Ranked variants of a minibinder against an antibiotic biosynthesis monooxygenase

The target is an antibiotic biosynthesis monooxygenase from Pseudomonadota.

Target sequence: MTTTPTTAHPAFRVDRFDVPPTALEPFMARLRTTQRLLGELEGCRQNLVLQGTERGDSIAVVTIVEWSSEHAMAAAKTAMQAHYAHEGFEPAAFMRELRVRPDMDVYRPV

Starting binder sequence: SNEDETEMKKLTIKSLAKLLISLLRENADADDDDSEMIRSIAAGFIKDILELLGELDGKSAEEAIEFIKKKANQ

This is the structural model for those sequences.
Amino acid sequence: MTTTPTTAHPAFRVDRFDVPPTALEPFMARLRTTQRLLGELEGCRQNLVLQGTERGDSIAVVTIVEWSSEHAMAAAKTAMQAHYAHEGFEPAAFMRELRVRPDMDVYRPV
Amino acid sequence: SNEDETEMKKLTIKSLAKLLISLLRENADADDDDSEMIRSIAAGFIKDILELLGELDGKSAEEAIEFIKKKANQ
Repeated sequence: MTTTPTTAHPAFRVDRFDVPPTALEPFMARLRTTQRLLGELEGCRQNLVLQGTERGDSIAVVTIVEWSSEHAMAAAKTAMQAHYAHEGFEPAAFMRELRVRPDMDVYRPV
Repeated sequence: SNEDETEMKKLTIKSLAKLLISLLRENADADDDDSEMIRSIAAGFIKDILELLGELDGKSAEEAIEFIKKKANQ
């Protein structure tokens, strides 16, 4: 029998982006702002931005954000969506224009 | 559950407030033509916060806004 010693609440949001080299500068400029804001929100613990080497025509960028609870993560998502709406920013259109391909998911510790 | 929804609303208000504070802090020295845009974004955050506060008290968004206006004049 394997018991998990998890505290039962943390959630990890992990986003992977395939970024064309010509789009890296504008993409990272926006990403840095987004990740800085996330770092100030209630329940944000770890906040990592990782950049891989160029492979073929893309560079991998990975963000890892630990939230103290699923509730904190969901609240932050709602708040950031409101922020985007207020400033007129559309993340999907932005990534489509830059030809960035996202892969976003939520993980829990085991 | 209602406790989960209440917790979510409170956390959302806290996060919205932190975003509003960050916006105002980063633009404290903005003395240019961008002040109208900053005010518009800030108003959006304030409206969202008041709406959620009204939901916690069982008020509509309009009722919550009117309640806060009356309190601001006391």

All structures and effects on binding described here are computed, and none has been tested by experiment.

The first mutant carries the binder swaps E7K, L16N and R25V, and scores far below the starting sequence. It yields no reliable model of the complex. Before the swaps, all in helix 1, E7 lies against target H71, L16 covers target A79, and R25 forms a salt bridge with target E40. Losing a nonpolar contact and a charge pair could both be costly. The start remains the parent sequence.

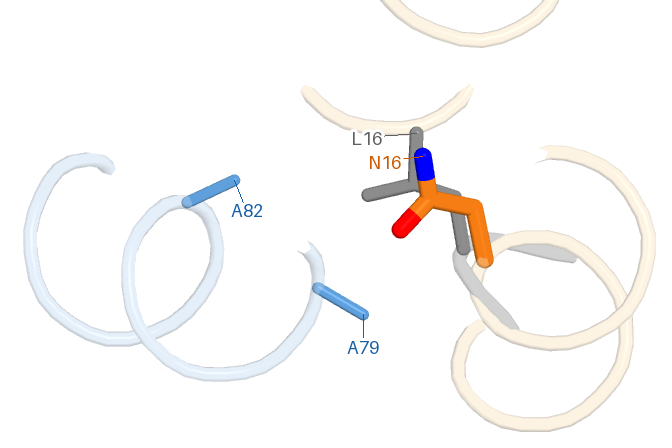
L16N is shown near target A79 and A82, with the old side chain gray, the new one orange and target residues blue. These views use one predicted model apiece and draw its polar contacts as dashes; the text follows the consensus of the predictions, so the two can differ.

With S15N and S35E, the binder ranks higher, and both swaps enter the parent sequence. N15 keeps the serine's contact with target L41 and adds a hydrogen bond to the backbone of target E42, while binder K18 gains one to the backbone of target E40. Position 35 has no stable contact before or after, so the longer reach of asparagine toward the target loop is the likelier cause.

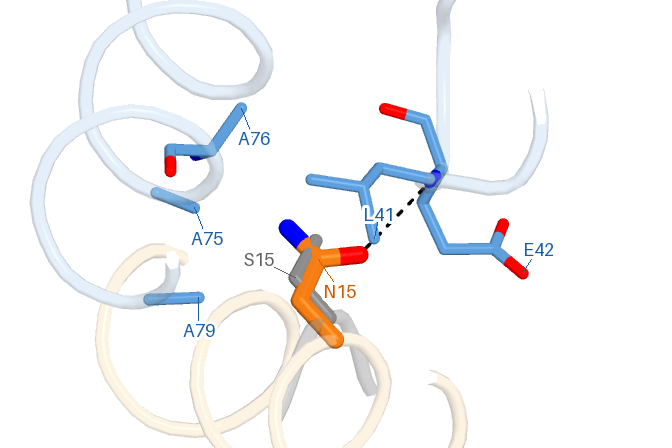
S15N is shown with target L41, E42, A75, A76 and A79.

Combining D4I with I41L gives a mutant that scores below the parent sequence. Binder position 4 still meets target H71, and position 41, in helix 2, still rests on target H86 and E87. These contacts do not explain the decline.

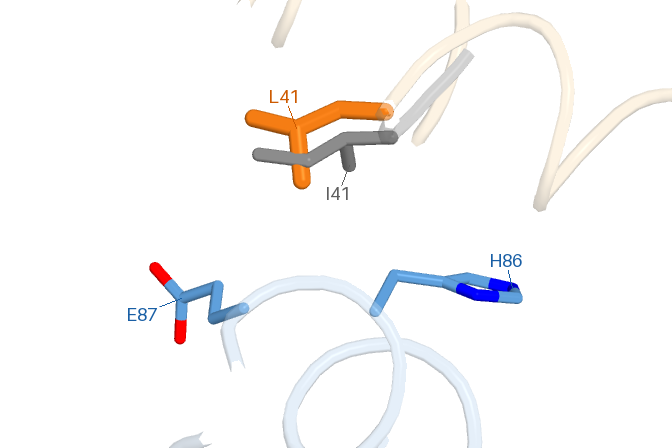
I41L is shown beside target H86 and E87.

The D4S, T12F and R25N mutant ranks far lower and cannot be placed reliably on the target. The original residues contact target H71, T78 and E40, respectively. A phenyl ring may be too bulky beside T78, and neutral asparagine cannot reproduce the salt bridge to E40.

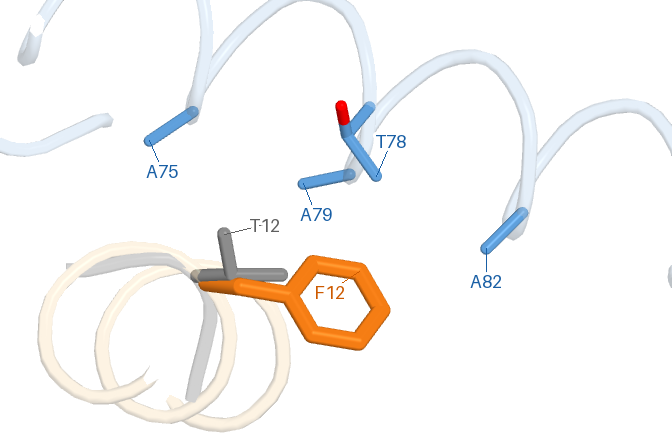
T12F is shown with target A75, T78, A79 and A82.

K10E, T12A and S22R together score far below the parent sequence. Position 10 stays off the interface, while the small A12 loses target T78 and only grazes target A75. R22 forms a salt bridge with target E40 but brings positive charge close to target R36, whose salt bridge with binder E26 disappears. Repulsion and reduced packing may outweigh the new charge pair.

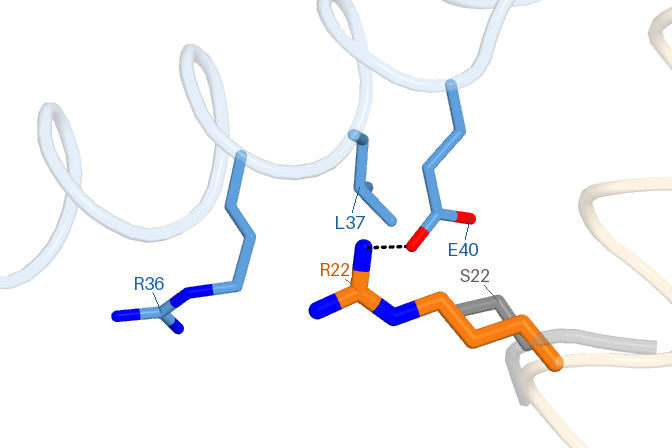
S22R is shown with target R36, L37 and E40.

A mutant bearing L19A, I41L and G44Y ranks far lower, with no dependable bound structure. In the parent sequence, L19 nestles among target L37, L41, A79, M80 and H83, a largely nonpolar patch that alanine probably cannot fill. The other swaps may disturb helix 2, where I41 meets target H86 and E87 and the G44 backbone hydrogen-bonds to H86.

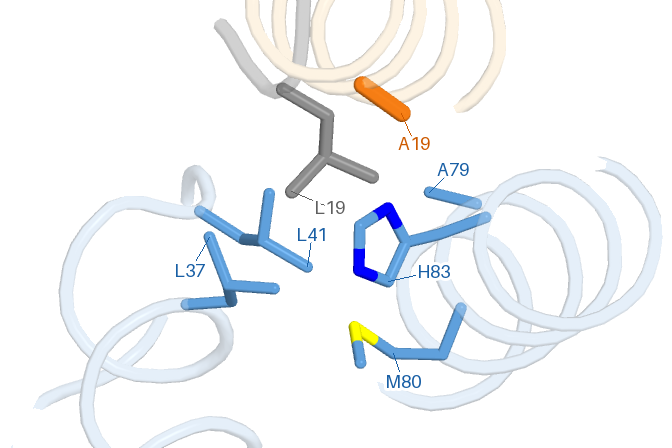
L19A is shown among target L37, L41, A79, M80 and H83.

The pair L16I and R25Y scores far below the parent sequence, and its placement is uncertain. Isoleucine branches closer to the backbone than leucine and may fit poorly over target A79. Tyrosine lacks the charge that pairs R25 with target E40 in the starting complex, so either swap could be responsible.

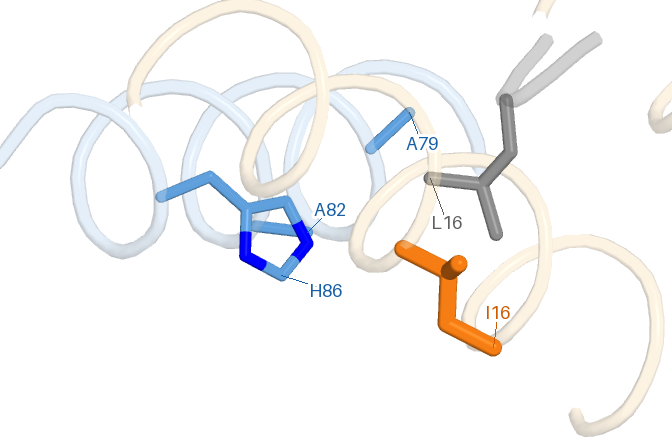
L16I is shown near target A79, A82 and H86, with the mutant superposed on the earlier design's pose.

Introducing T12I, N15M and K59E ranks the binder higher, and this mutant becomes the parent sequence. I12 keeps target T78 and also reaches A75. M15 gives up the hydrogen bond to target E42 but spreads across target L41, A72, A75, A76 and A79. Position 59, in helix 3, makes no lasting contact. Better nonpolar coverage of the alanine-rich target helix plausibly accounts for the gain.

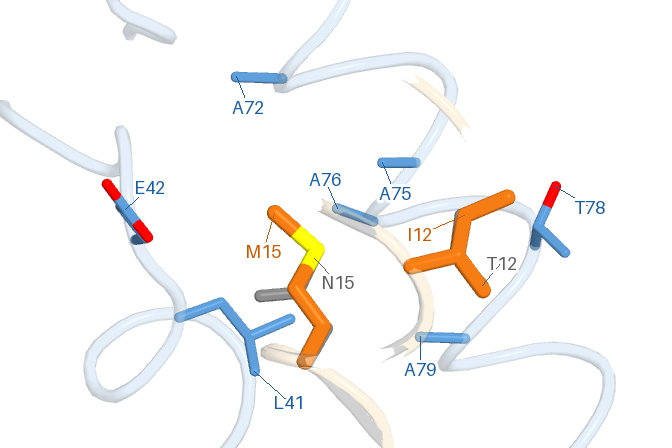
N15M and T12I are shown with target L41, E42, A72, A75, A76, T78 and A79.

The K18A, L19Q and I41K mutant scores far below this parent sequence and has no trustworthy bound model. Alanine cannot supply the lysine's hydrogen bond to the backbone of target E40, and glutamine offers a polar amide to the patch around target L37, L41 and M80. I41K also replaces a nonpolar contact on target H86 and E87 with a charge. All three may contribute.

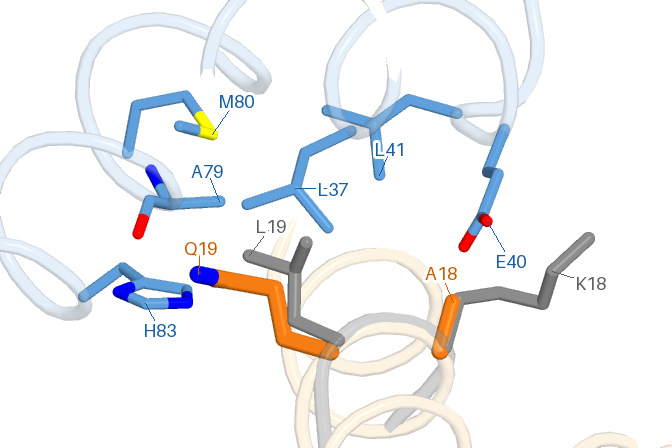
L19Q and K18A are overlaid on the earlier design's pose, with target L37, E40, L41, A79, M80 and H83.

With K14Y, L19I and D48S, the binder ranks far lower. Y14 only brushes target E42, and S48 preserves the aspartate's hydrogen bond to target H86. The clearest change is at I19, which keeps target L41, A79 and H83 but loses L37 and M80. This suggests that the site needs the shape of leucine as well as its hydrophobicity.

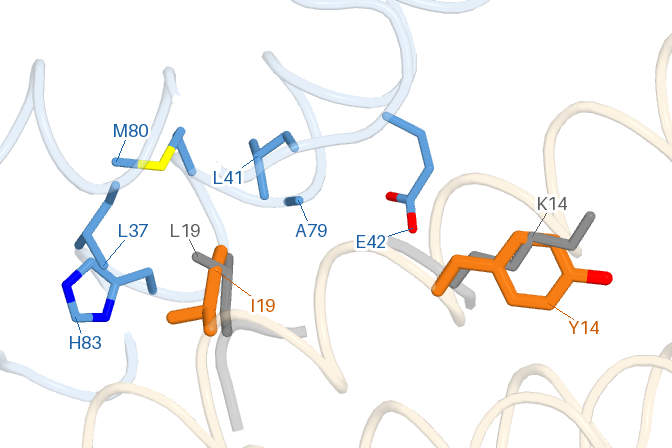
L19I and K14Y are shown with target L37, L41, E42, A79, M80 and H83.

The swaps M8Y, L11V and I41L score far below the parent sequence. Y8 gains hydrogen bonds to target T78 and the backbone of target A74 but leaves H71. The shorter V11 retains target A75 while losing E42 and A72, and L41 keeps the isoleucine's partners. The new hydrogen bonds apparently do not compensate for the other changes.

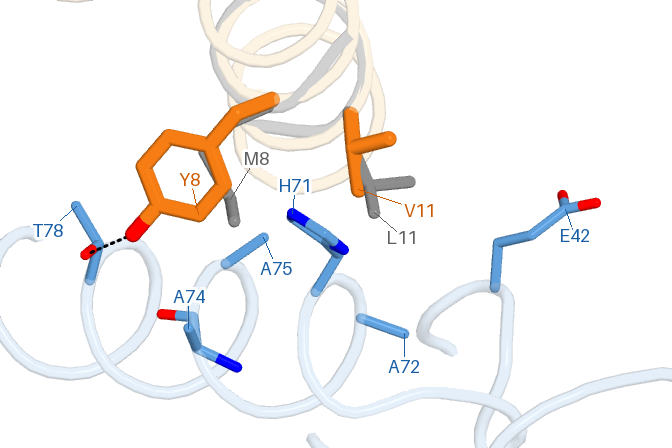
M8Y and L11V are shown with target E42, H71, A72, A74, A75 and T78.

M15V, E26M and I41V produce a mutant that ranks far lower. V15 no longer reaches target A72 or A76, and M26 trades the salt bridge with target R36 for glancing contact. V41 stays on target H86 and E87, but binder L19 loses target H83. Thinner packing and the missing charge pair are both plausible causes.

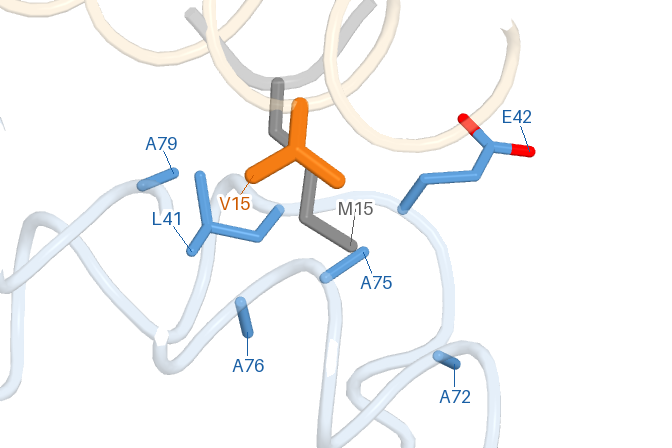
M15V is shown with target L41, E42, A72, A75, A76 and A79.

The D4E, M8I and M15N mutant scores above the parent sequence and replaces it. The longer E4 settles against target H71, which D4 only skims, while I8 keeps H71 and releases target A74 and A75. N15 exchanges the methionine's alanine contacts for a restored hydrogen bond to the backbone of target E42. Asparagine and methionine have each now replaced the other in a higher-ranking mutant, so the accompanying swaps may decide the order.

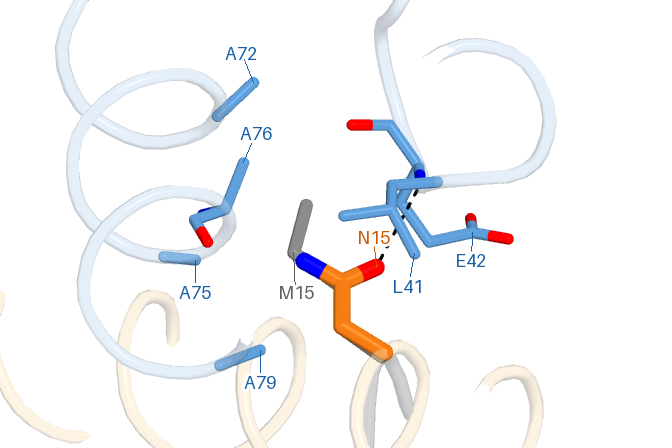
M15N is shown with target L41, E42, A72, A75, A76 and A79.

Adding L11R, N15L and K18R ranks the binder far lower and leaves its position on the target unresolved. R11 puts a long, charged side chain where leucine fits against target E42, H71 and A75. L15 cannot form the asparagine's hydrogen bond, and R18 may not match the geometry that lets lysine engage both the backbone of target E40 and the carboxylate of E42.

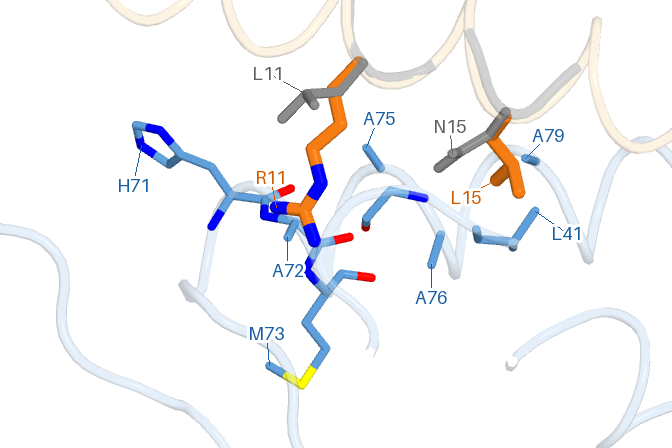
N15L and L11R are overlaid on the earlier design's pose, with target L41, E42, H71, A72, M73, A75, A76 and A79.

A mutant with E4Q, I41P and F67N scores far below the parent sequence. Q4 maintains contact with target H71, but P41 keeps only target H86, losing E87, and N67 in helix 3 loses the phenylalanine's contact with target E42. Proline lacks a backbone NH and may also distort helix 2.

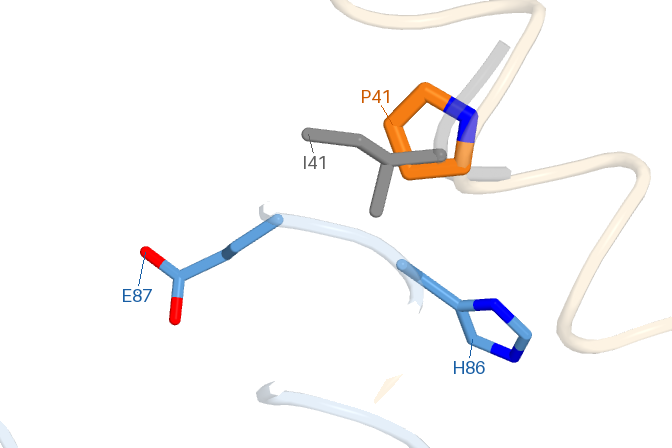
I41P is shown beside target H86 and E87.

The binder swaps E4D, I12L and A72L rank about level with the parent sequence, which is retained. D4 adds a hydrogen bond to target H71, L12 keeps target T78 while trading A75 for A79, and binder position 72 stays clear of the interface. Positions 4 and 12 seem to tolerate these conservative swaps, although opposing effects could cancel.

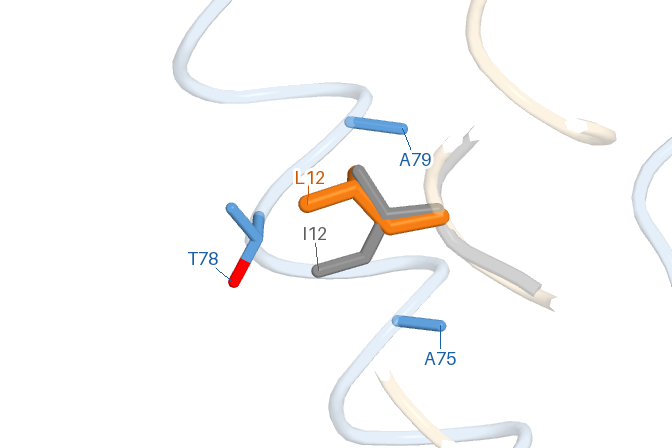
I12L is shown with target A75, T78 and A79.

Together, L16D, L19E and S22F score far below the parent sequence. The binder adopts a different pose, with salt bridges from D16 to target R99 and from E19 to target R101, and with F22 against R101. The acids are probably too costly to bury on the nonpolar surface around target A79 that the two leucines otherwise cover.

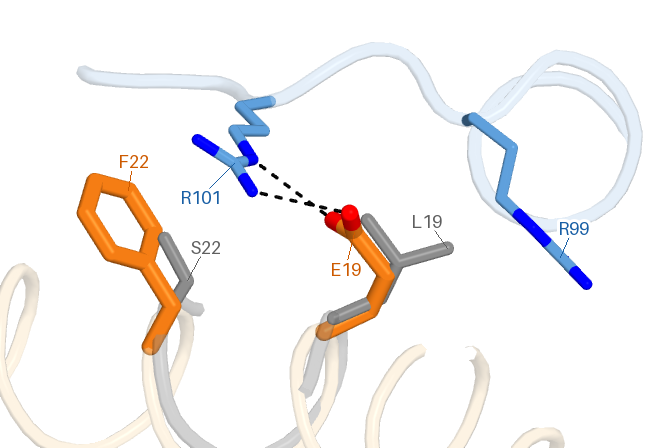
L19E and S22F are shown with target R99 and R101, with the old binder superposed on the new pose.

The best design overall is the parent sequence established by D4E, M8I and M15N. It ranks far higher than the start, has a confidently predicted interface, and carries the net swaps D4E, M8I, T12I, S15N, S35E and K59E.

Final binder sequence: SNEEETEIKKLIIKNLAKLLISLLRENADADDDDEEMIRSIAAGFIKDILELLGELDGESAEEAIEFIKKKANQ

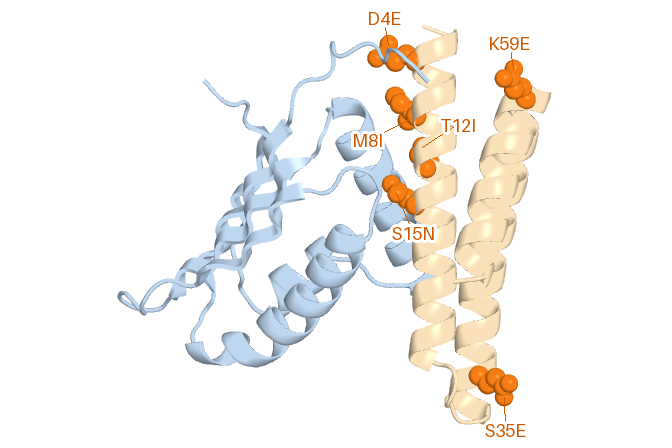
The final complex is shown with the target pale blue, the binder pale orange and side chains that differ from the start as orange spheres.

Because every mutant combines swaps, preferences at single positions are inferences. The predictions favor a nonpolar face on binder helix 1, with leucine at 11, 16 and 19 and isoleucine or leucine at 12, covering the target's alanine-rich helix and the patch around its L37, L41 and M80. Binder position 15 can use asparagine to bond to the target loop or methionine to cover the alanines, while E4 and I8 suit target H71. At the margins, the favored design pairs binder K18 with target E40 and E42, and binder E26 with target R36, and it retains R25. Binder I41, G44, F45 and D48 gather around target H86, and binder F67 rests on target E42. The predictions disfavor mutants that shorten the three leucines, give them beta-branching or make them polar, as well as those with alanine or phenylalanine at 12, proline at 41, or added positive charge beside target R36.